A binder to this NusG-like N-terminal domain-containing protein from Dehalococcoides mccartyi faced a problem of mixed chemistry. The site placed aromatic and aliphatic side chains, which favor burial, next to charged ones, which need partners if they are to give up water.

The target sequence: MTVKQKNWYVVHTYSGHEERVRKGLEERIKSMDAEDDIERVVLPTEEEVEVKNGQRRTIRKKILPGYVLVQMNMNDKSWTIVRNTPGVTGL

The starting nanobody: QVQLQESGGGLVQAGGSLRLSCAVSGSISSIDLVGWYRQAPGKQREFVASITSSGITRYRDSVKGRFTISRDNAKNTVYLQMNSLKPEDTAVYYCNAARFSFRDGLTAREYWGQGTQVTVSS

Computed backbone of the complex, before any changes:
């Protein structure tokens, strides 16, 4: 059987800072050698439906303001890295 | 339902190149994150690379500069171009896809392929 998968967490940010938080977190993961604890950092998106010429279509995904998704082992190291990233307001 | 099929693995000499493909059933645009993991014998499965639906990539440090992940939405396929291969890259490579839902809090659905063997000889 495979190794236990890491859990996904919602990280709250100041609205509009999501990309800044993602980049900052990626850099801190590298500098603190935490790649095995904090695996993935993703900006959540949502499909938007547009109606043109009477036809519905999915046209784009939007970043959900104030959220960043993180897949990680929850422990003192990973929590501290995430919480101390500039722009993070909560976990 | 989402199914993933990896291909492109094989035997290659150190310094060589391989391109892995991950074909995604259904529309890849409905998948939030696609990535590659690998597992060598006796080791835990480890993250290699990922790409978001918006094209943002992430790489494990040990492969950065050598591997490139990309996606082709028209073909519903994600690629991993592996250059400058080393014996340490020998592993079974797995494609992974994730879809998120926020209807009842955060829910992440993950899908895994069956894996493709990459063997790098010295």
């Amino acid at each position: 059987m495979t190794v236990k998968q890491k859990n996904w967490y919602v990280v709250h940010t100041y609205s509009g800072h999501e990309e800044r938080v993602r980049k900052g977190l990626e850099e801190r993961i590298k500098s603190m050698d935490a790649e095995d604890d904090i695996e993935r950092v993703v900006l959540p998106t949502e499909e938007e439906v547009e109606v043109k010429n009477g036809q519905r279509r999915t046209i784009r995904k939007k970043i959900l303001p104030g959220y960043v998704l993180v897949q990680m082992n929850m422990n003192d190291k990973s929590w501290t890295i995430v919480r101390n990233t500039p722009g993070v307001t909560g976990l | 339902q989402v199914q993933l099929q990896e291909s492109g693995g094989g035997l290659v000499q150190a310094g060589g190149s391989l391109r892995l493909s991950c074909a995604v059933s259904g529309s890849i645009s409905s998948i939030d994150l696609v990535g590659w993991y690998r597992q060598a014998p006796g080791k835990q499965r480890e993250f290699v690379a990922s790409i978001t639906s918006s094209g943002i990539t992430r790489y494990r440090d040990s492969v950065k500069g050598r591997f490139t992940i990309s996606r082709d939405n028209a073909k519903n396929t994600v690629y991993l171009q592996m250059n400058s291969l080393k014996p340490e890259d020998t592993a079974v490579y797995y494609c992974n896809a994730a879809r998120f839902s926020f209807r009842d809090g955060l829910t992440a659905r993950e899908y895994w392929g069956q894996g493709t063997q990459v063997t790098v000889s010295s």

Residues are numbered sequentially along each chain, without an antibody scheme. Every structure and outcome here came from computational prediction, and none from experiment.

At the start, the binder's CDR3 loop laid Phe100, Phe102 and Leu106 over a hydrophobic patch that included target Trp8, Val10, Leu64 and Leu69. Binder Tyr37, Asn96 and Glu110 made polar contacts with target Arg40. Each step introduced substitutions into the running best, the most favorable design up to that point.

## Step 1: Positions 53 and 58

Binder Ser53 to Pro and Arg58 to Lys together improved predicted binding. Ser53 had grazed target Thr45, whereas the proline ring rested against target Arg60. Lys58 preserved the arginine's salt bridge to Glu26, on a target helix, and its hydrogen bond to the backbone of target Glu39. The new packing may have helped, but neither substitution was tested alone. Both were carried forward.

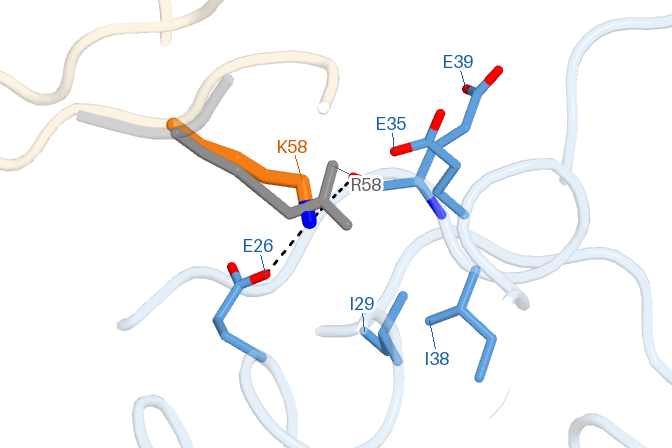
Arg58 to Lys near target Glu26 and Glu39, with the old side chain gray, the new one orange and target residues blue. Each close-up shows one of several predicted models, with close polar atoms joined by dashes; the text follows the consensus of the predictions, so the two can differ.

## Step 2: Positions 54, 100 and 102

Ser54 to Asn, Phe100 to Leu and Phe102 to Tyr, placed in the running best, shifted predicted binding very unfavorably. No reliable bound structure emerged. Ser54 had lacked a steady contact, but Phe100 had covered target Trp8 and Leu69, and Phe102 had met target Pro44, Ile63, Leu64 and Leu69. Losing a ring or adding a hydroxyl could have disturbed this nonpolar packing.

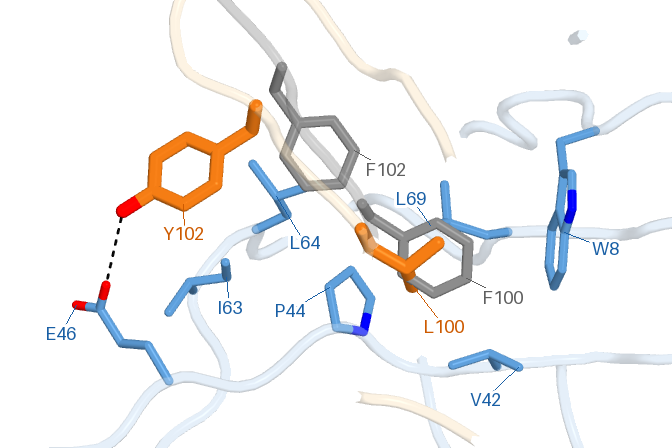
Phe100 to Leu and Phe102 to Tyr near target Trp8, Leu64 and Leu69.

## Step 3: Position 50

The Ser50 to Gly mutant looked like a large step backward in the prediction. Its placement on the target became uncertain. This CDR2 serine had only brushed target Arg40, too little to explain the loss. Glycine's flexibility may have unsettled the binder's own strand.

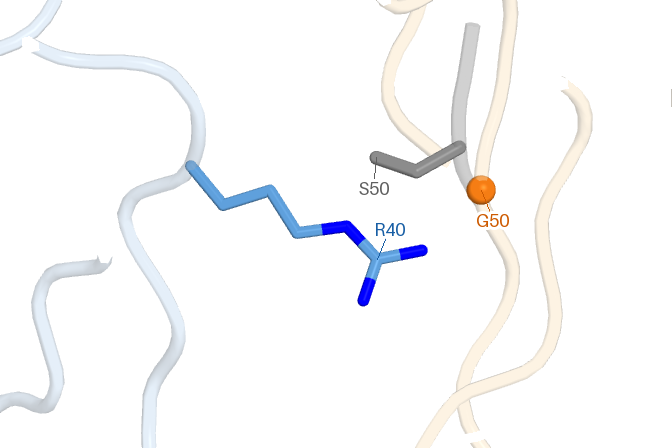
Ser50 to Gly beside target Arg40.

## Step 4: Positions 50 and 96

With Ser50 to Thr and Asn96 to Ile, predicted affinity fell sharply. The complex could not be modelled with confidence. Isoleucine could not replace the hydrogen bond from binder Asn96 to target Arg40, and threonine added a branch near the same arginine. Either might have been responsible.

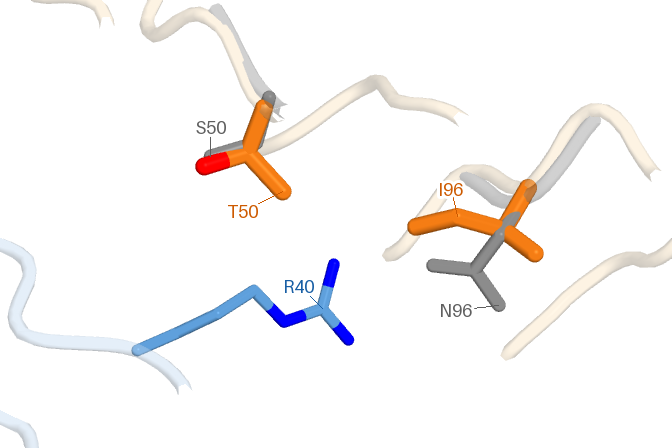
Ser50 to Thr and Asn96 to Ile beside target Arg40, overlaid on the earlier pose.

## Step 5: Position 96

For Asn96 to Gln alone, predicted binding deteriorated greatly relative to the running best. Again there was no dependable pose. Glutamine kept the amide but added a methylene, which suggested that the hydrogen bond to target Arg40 required the right reach as well as the right chemical group.

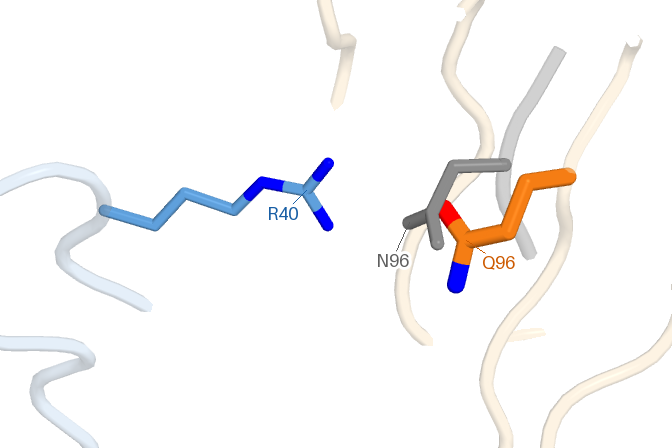
Asn96 to Gln beside target Arg40.

## Step 6: Position 98

Placing Ala98 to Val in the running best shifted predicted binding favorably. The CDR3 alanine had made no steady contact, while valine reached Trp8 on a target strand. Its extra methyl groups probably filled space against the indole ring, burying more nonpolar surface. Val98 was carried forward.

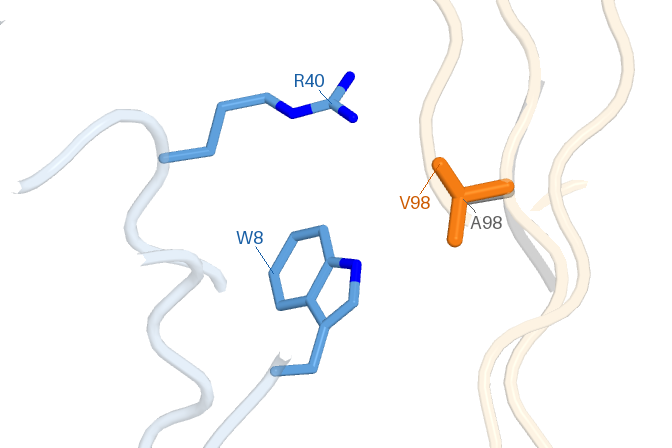
Ala98 to Val near target Trp8 and Arg40.

## Step 7: Positions 102 and 110

The mutant with Phe102 to Ile and Glu110 to Trp looked far worse in the calculation. No trustworthy arrangement was found. Binder Glu110 had formed a salt bridge with target Arg40 and hydrogen bonds with target Gln5, Trp8 and Gln71, a network that a bulky, uncharged indole could hardly reproduce. The ring lost at position 102 may also have contributed.

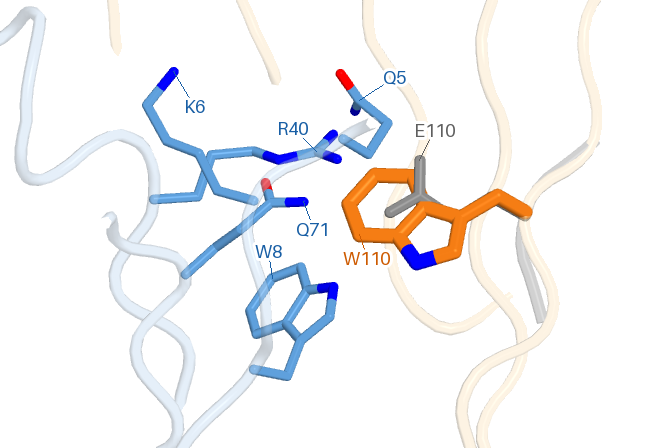
Glu110 to Trp near target Gln5, Trp8, Arg40 and Gln71, overlaid on the earlier pose.

## Step 8: Positions 56 and 107

With Ile56 to Val and Thr107 to Ile, expected affinity stayed about the same. The shorter CDR2 side chain loosened its contact with Arg22 on a target helix, and neither residue at binder position 107 engaged the target steadily. The pair was not kept.

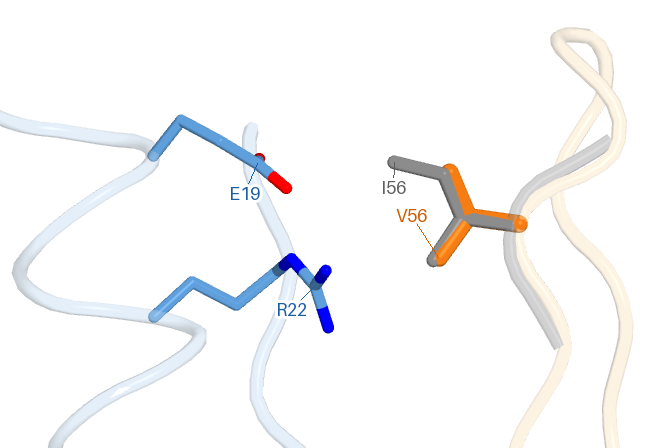
Ile56 to Val near target Glu19 and Arg22.

## Step 9: Positions 33, 104 and 107

For Leu33 to Ala, Asp104 to Gly and Thr107 to Ile, predicted binding improved. Leu33, in CDR1, had lain against target Trp8, Arg40 and Val42. Alanine only skimmed the latter two, and binder Phe100 gained contact with target Val42. Positions 104 and 107 had no steady contacts before or after. Trimming the leucine may have let Phe100 settle closer, although a change in the CDR3 loop could equally have helped. All three were carried forward.

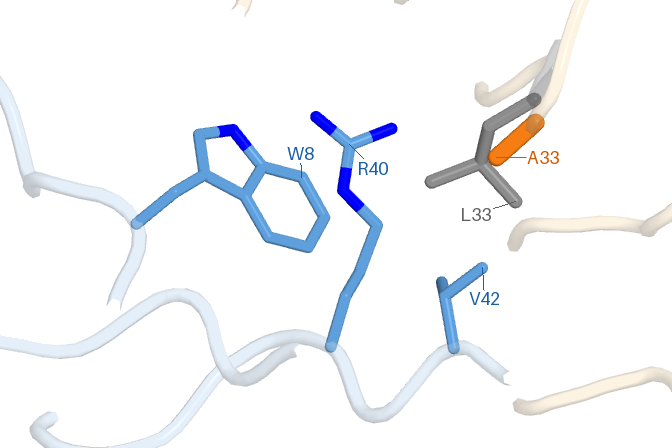
Leu33 to Ala near target Trp8, Arg40 and Val42.

## Step 10: Positions 54, 56 and 106

Ser54 to Thr, Ile56 to Val and Leu106 to Arg left predicted binding roughly where it was. Arginine gave up the leucine's contacts with target Trp8, Val10 and Leu69, but binder Ile107 moved onto Trp8 and Val10, apparently compensating. Thr54 lightly met target Thr45 and Arg60, Val56 stayed against target Arg22, and binder Ser29 gained a hydrogen bond to target Glu47. The running best stood.

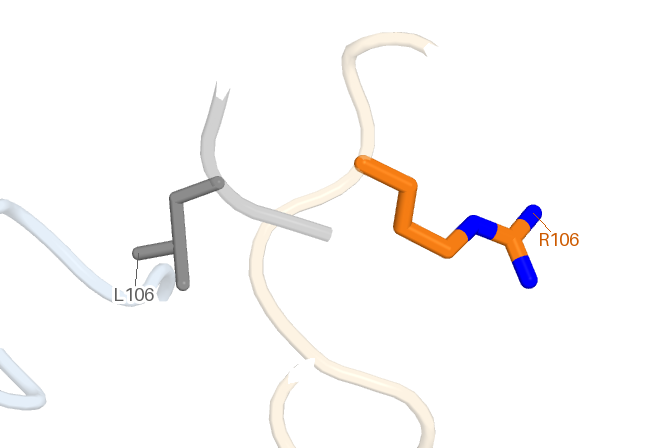
Leu106 to Arg, with the old binder overlaid on the new pose and no target residue close enough to draw.

## Step 11: Positions 33, 53 and 103

The mutant with Ala33 to Glu, Pro53 to Ser and Arg103 to Gly looked like a major setback in the prediction. Its binding mode was unresolved. Glutamate brought charge and bulk to a position near target Val42, for which nearby target Arg40 may have been insufficient compensation. Serine removed the proline that had met target Arg60, while Arg103 had lacked steady contacts. The effects could not be separated.

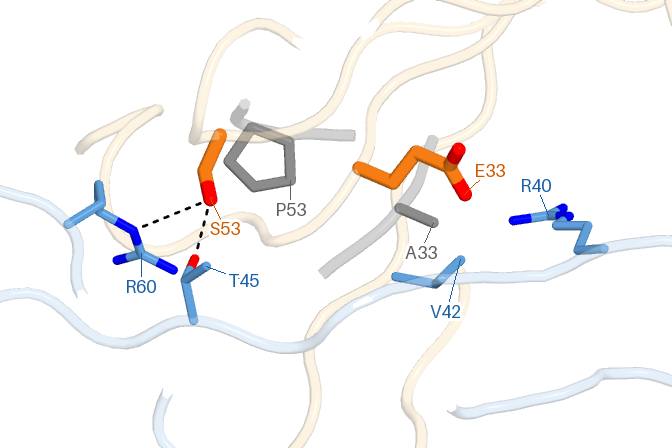
Ala33 to Glu and Pro53 to Ser near target Arg40, Val42, Thr45 and Arg60.

## Step 12: Position 56

With Ile56 to Val alone, affinity was expected to stay put. Valine again made only glancing contact with target Arg22, so the missing methyl group seemed to contribute little. Ile56 remained.

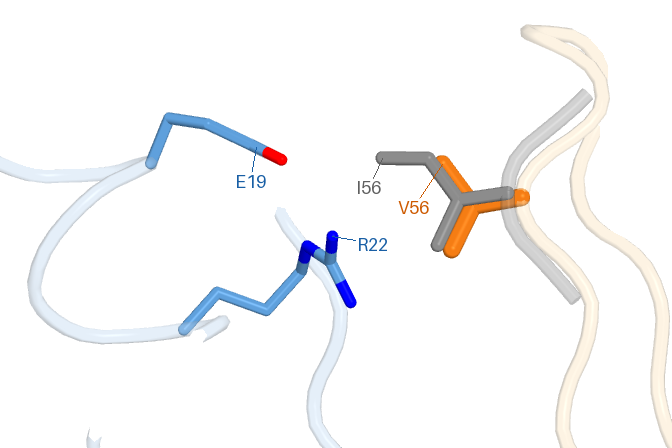
Ile56 to Val beside target Glu19 and Arg22.

## Step 13: Positions 28 and 101

For Ile28 to Leu and Ser101 to Asn, predicted binding persisted essentially unchanged. Neither binder position held a steady target contact in either form. Binder Phe100 lost its contact with target Val42, which suggested that this contact was not essential. Neither substitution was kept.

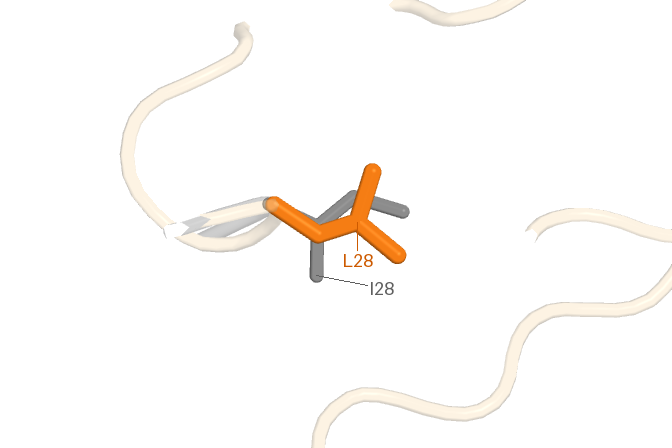
Ile28 to Leu, with no target residue close enough to draw.

## Step 14: Positions 28, 56 and 106

Introducing Ile28 to Leu, Ile56 to Val and Leu106 to Arg left modelled binding about level. Leu28 stayed clear of the target, and Val56 lay against target Arg22. As in step 10, Arg106 left the hydrophobic patch and binder Ile107 covered target Trp8 and Val10. The patch apparently accepted an aliphatic side chain from either position. The running best was unchanged.

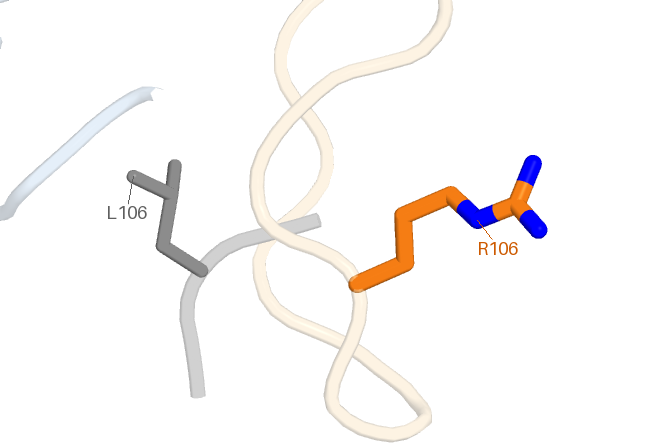
Leu106 to Arg, with the old binder superimposed on the new pose and no target residue within drawing range.

## Step 15: Positions 29, 33 and 54

The mutant with Ser29 to Tyr, Ala33 to Met and Ser54 to Trp looked much poorer in the prediction. Yet each larger side chain found partners. Tyr29 met target Thr58 and made a backbone hydrogen bond with target Arg60, Met33 pressed against target Arg40 and Val42, and Trp54 reached target Thr45 and Ile63. Elsewhere, binder Arg60 lost its packing against target Glu35. These contacts did not readily explain the decline, though the added bulk may have strained the fit.

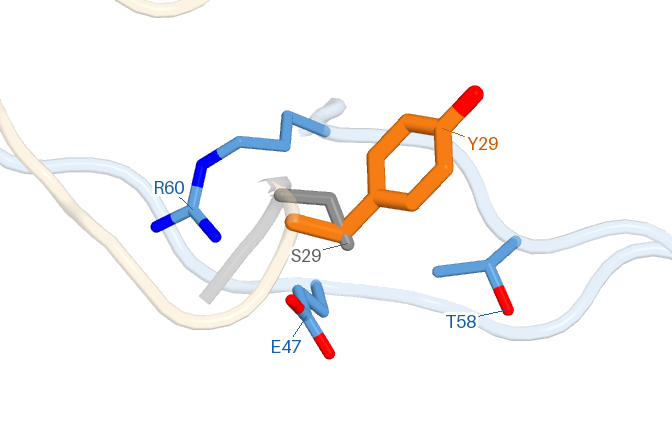
Ser29 to Tyr near target Glu47, Thr58 and Arg60.

## Step 16: Positions 98, 100 and 106

With Val98 to Ile, Phe100 to Glu and Leu106 to Arg, expected affinity decreased steeply. No convincing complex was obtained. All three original residues had touched target Trp8. Because Arg106 had been tolerated before, suspicion fell on the carboxylate replacing a ring against target Trp8, Val42 and Leu69, although crowding by Ile98 was also possible.

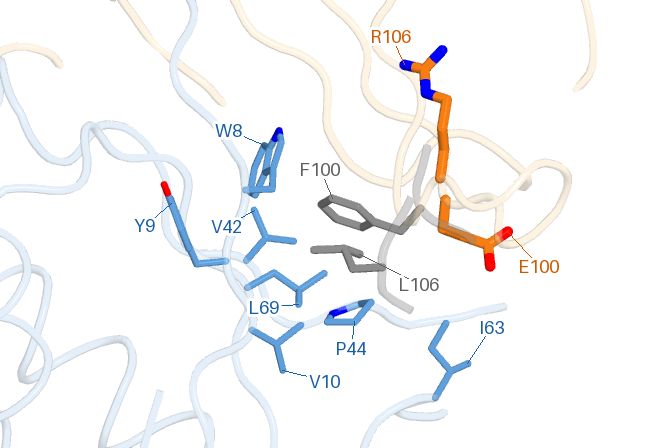
Phe100 to Glu and Leu106 to Arg near target Trp8, Val10, Val42 and Leu69, overlaid on the earlier pose.

## Step 17: Position 54

For Ser54 to Thr, predicted binding held about steady relative to the running best. Threonine turned a marginal contact with target Arg60 into closer packing, but the added methyl brought no evident benefit. Ser54 remained.

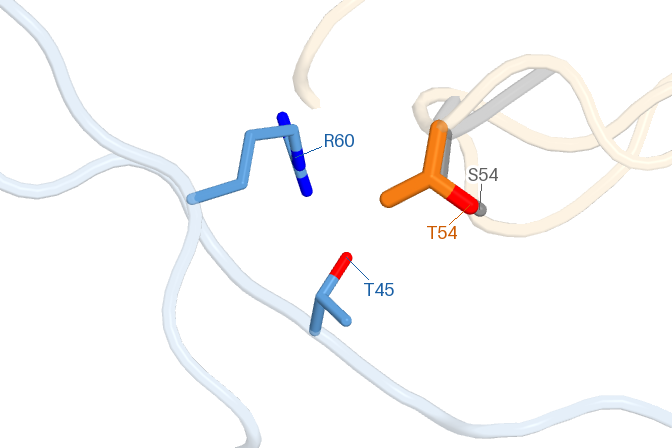
Ser54 to Thr near target Thr45 and Arg60.

## Step 18: Positions 29, 50 and 100

Ser29 to Ala, Ser50 to Tyr and Phe100 to Tyr shifted predicted binding strongly for the worse. The binder could not be placed reliably. Ser29 had only skirted target Glu47 and Arg60. Tyr50 introduced a large ring near target Arg40, and Tyr100 added a hydroxyl at the hydrophobic patch. Either could have disrupted the fit.

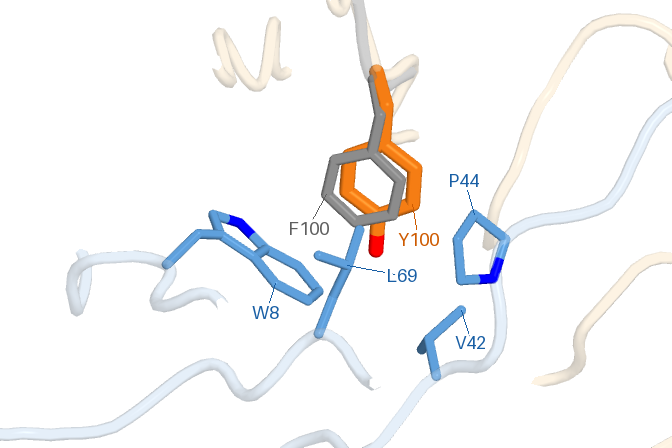
Phe100 to Tyr near target Trp8, Val42, Pro44 and Leu69.

## What the target asked of a binder

The best design overall was that of step 9, carrying Leu33 to Ala, Ser53 to Pro, Arg58 to Lys, Ala98 to Val, Asp104 to Gly and Thr107 to Ile. Its predicted binding was far better than that of the start, and its interface was modelled with moderate confidence.

Its sequence: QVQLQESGGGLVQAGGSLRLSCAVSGSISSIDAVGWYRQAPGKQREFVASITPSGITKYRDSVKGRFTISRDNAKNTVYLQMNSLKPEDTAVYYCNAVRFSFRGGLIAREYWGQGTQVTVSS

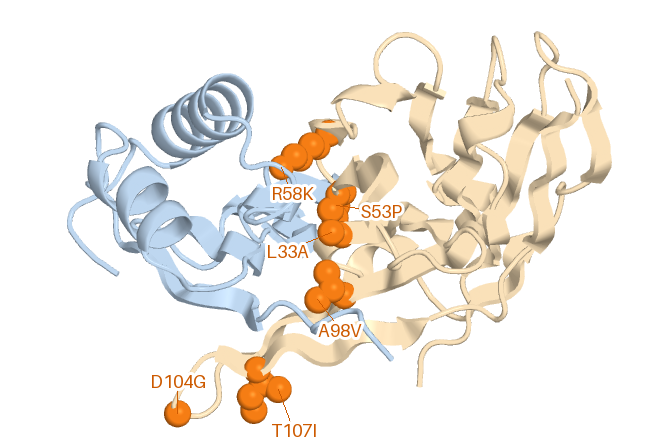
The whole final complex, with the target pale blue, the binder pale orange and side chains that differ from the start as orange spheres.

The predictions favored nonpolar cover for target Trp8 and its neighbors: valine at binder position 98, phenylalanines at 100 and 102, and an aliphatic side chain reaching the patch from 106 or 107. Every variant that replaced either phenylalanine fared badly, though always alongside other substitutions.

Around target Arg40 they favored precisely placed polar groups, supplied by binder Tyr37, Asn96 and Glu110, with serine at 50 and a small residue at 33. Further along the interface, binder Lys58 paired with target Glu26, binder Arg60 with target Glu35 and Asp36, and binder Pro53 rested against target Arg60. Positions 54 and 56 tolerated conservative changes.

The clearest substitutions to avoid, each unfavorable in the predictions on its own, were Ser50 to Gly and Asn96 to Gln. Combined substitutions also argued against charge at position 100, loss of the carboxylate at 110, and added bulk across CDR1 and CDR2.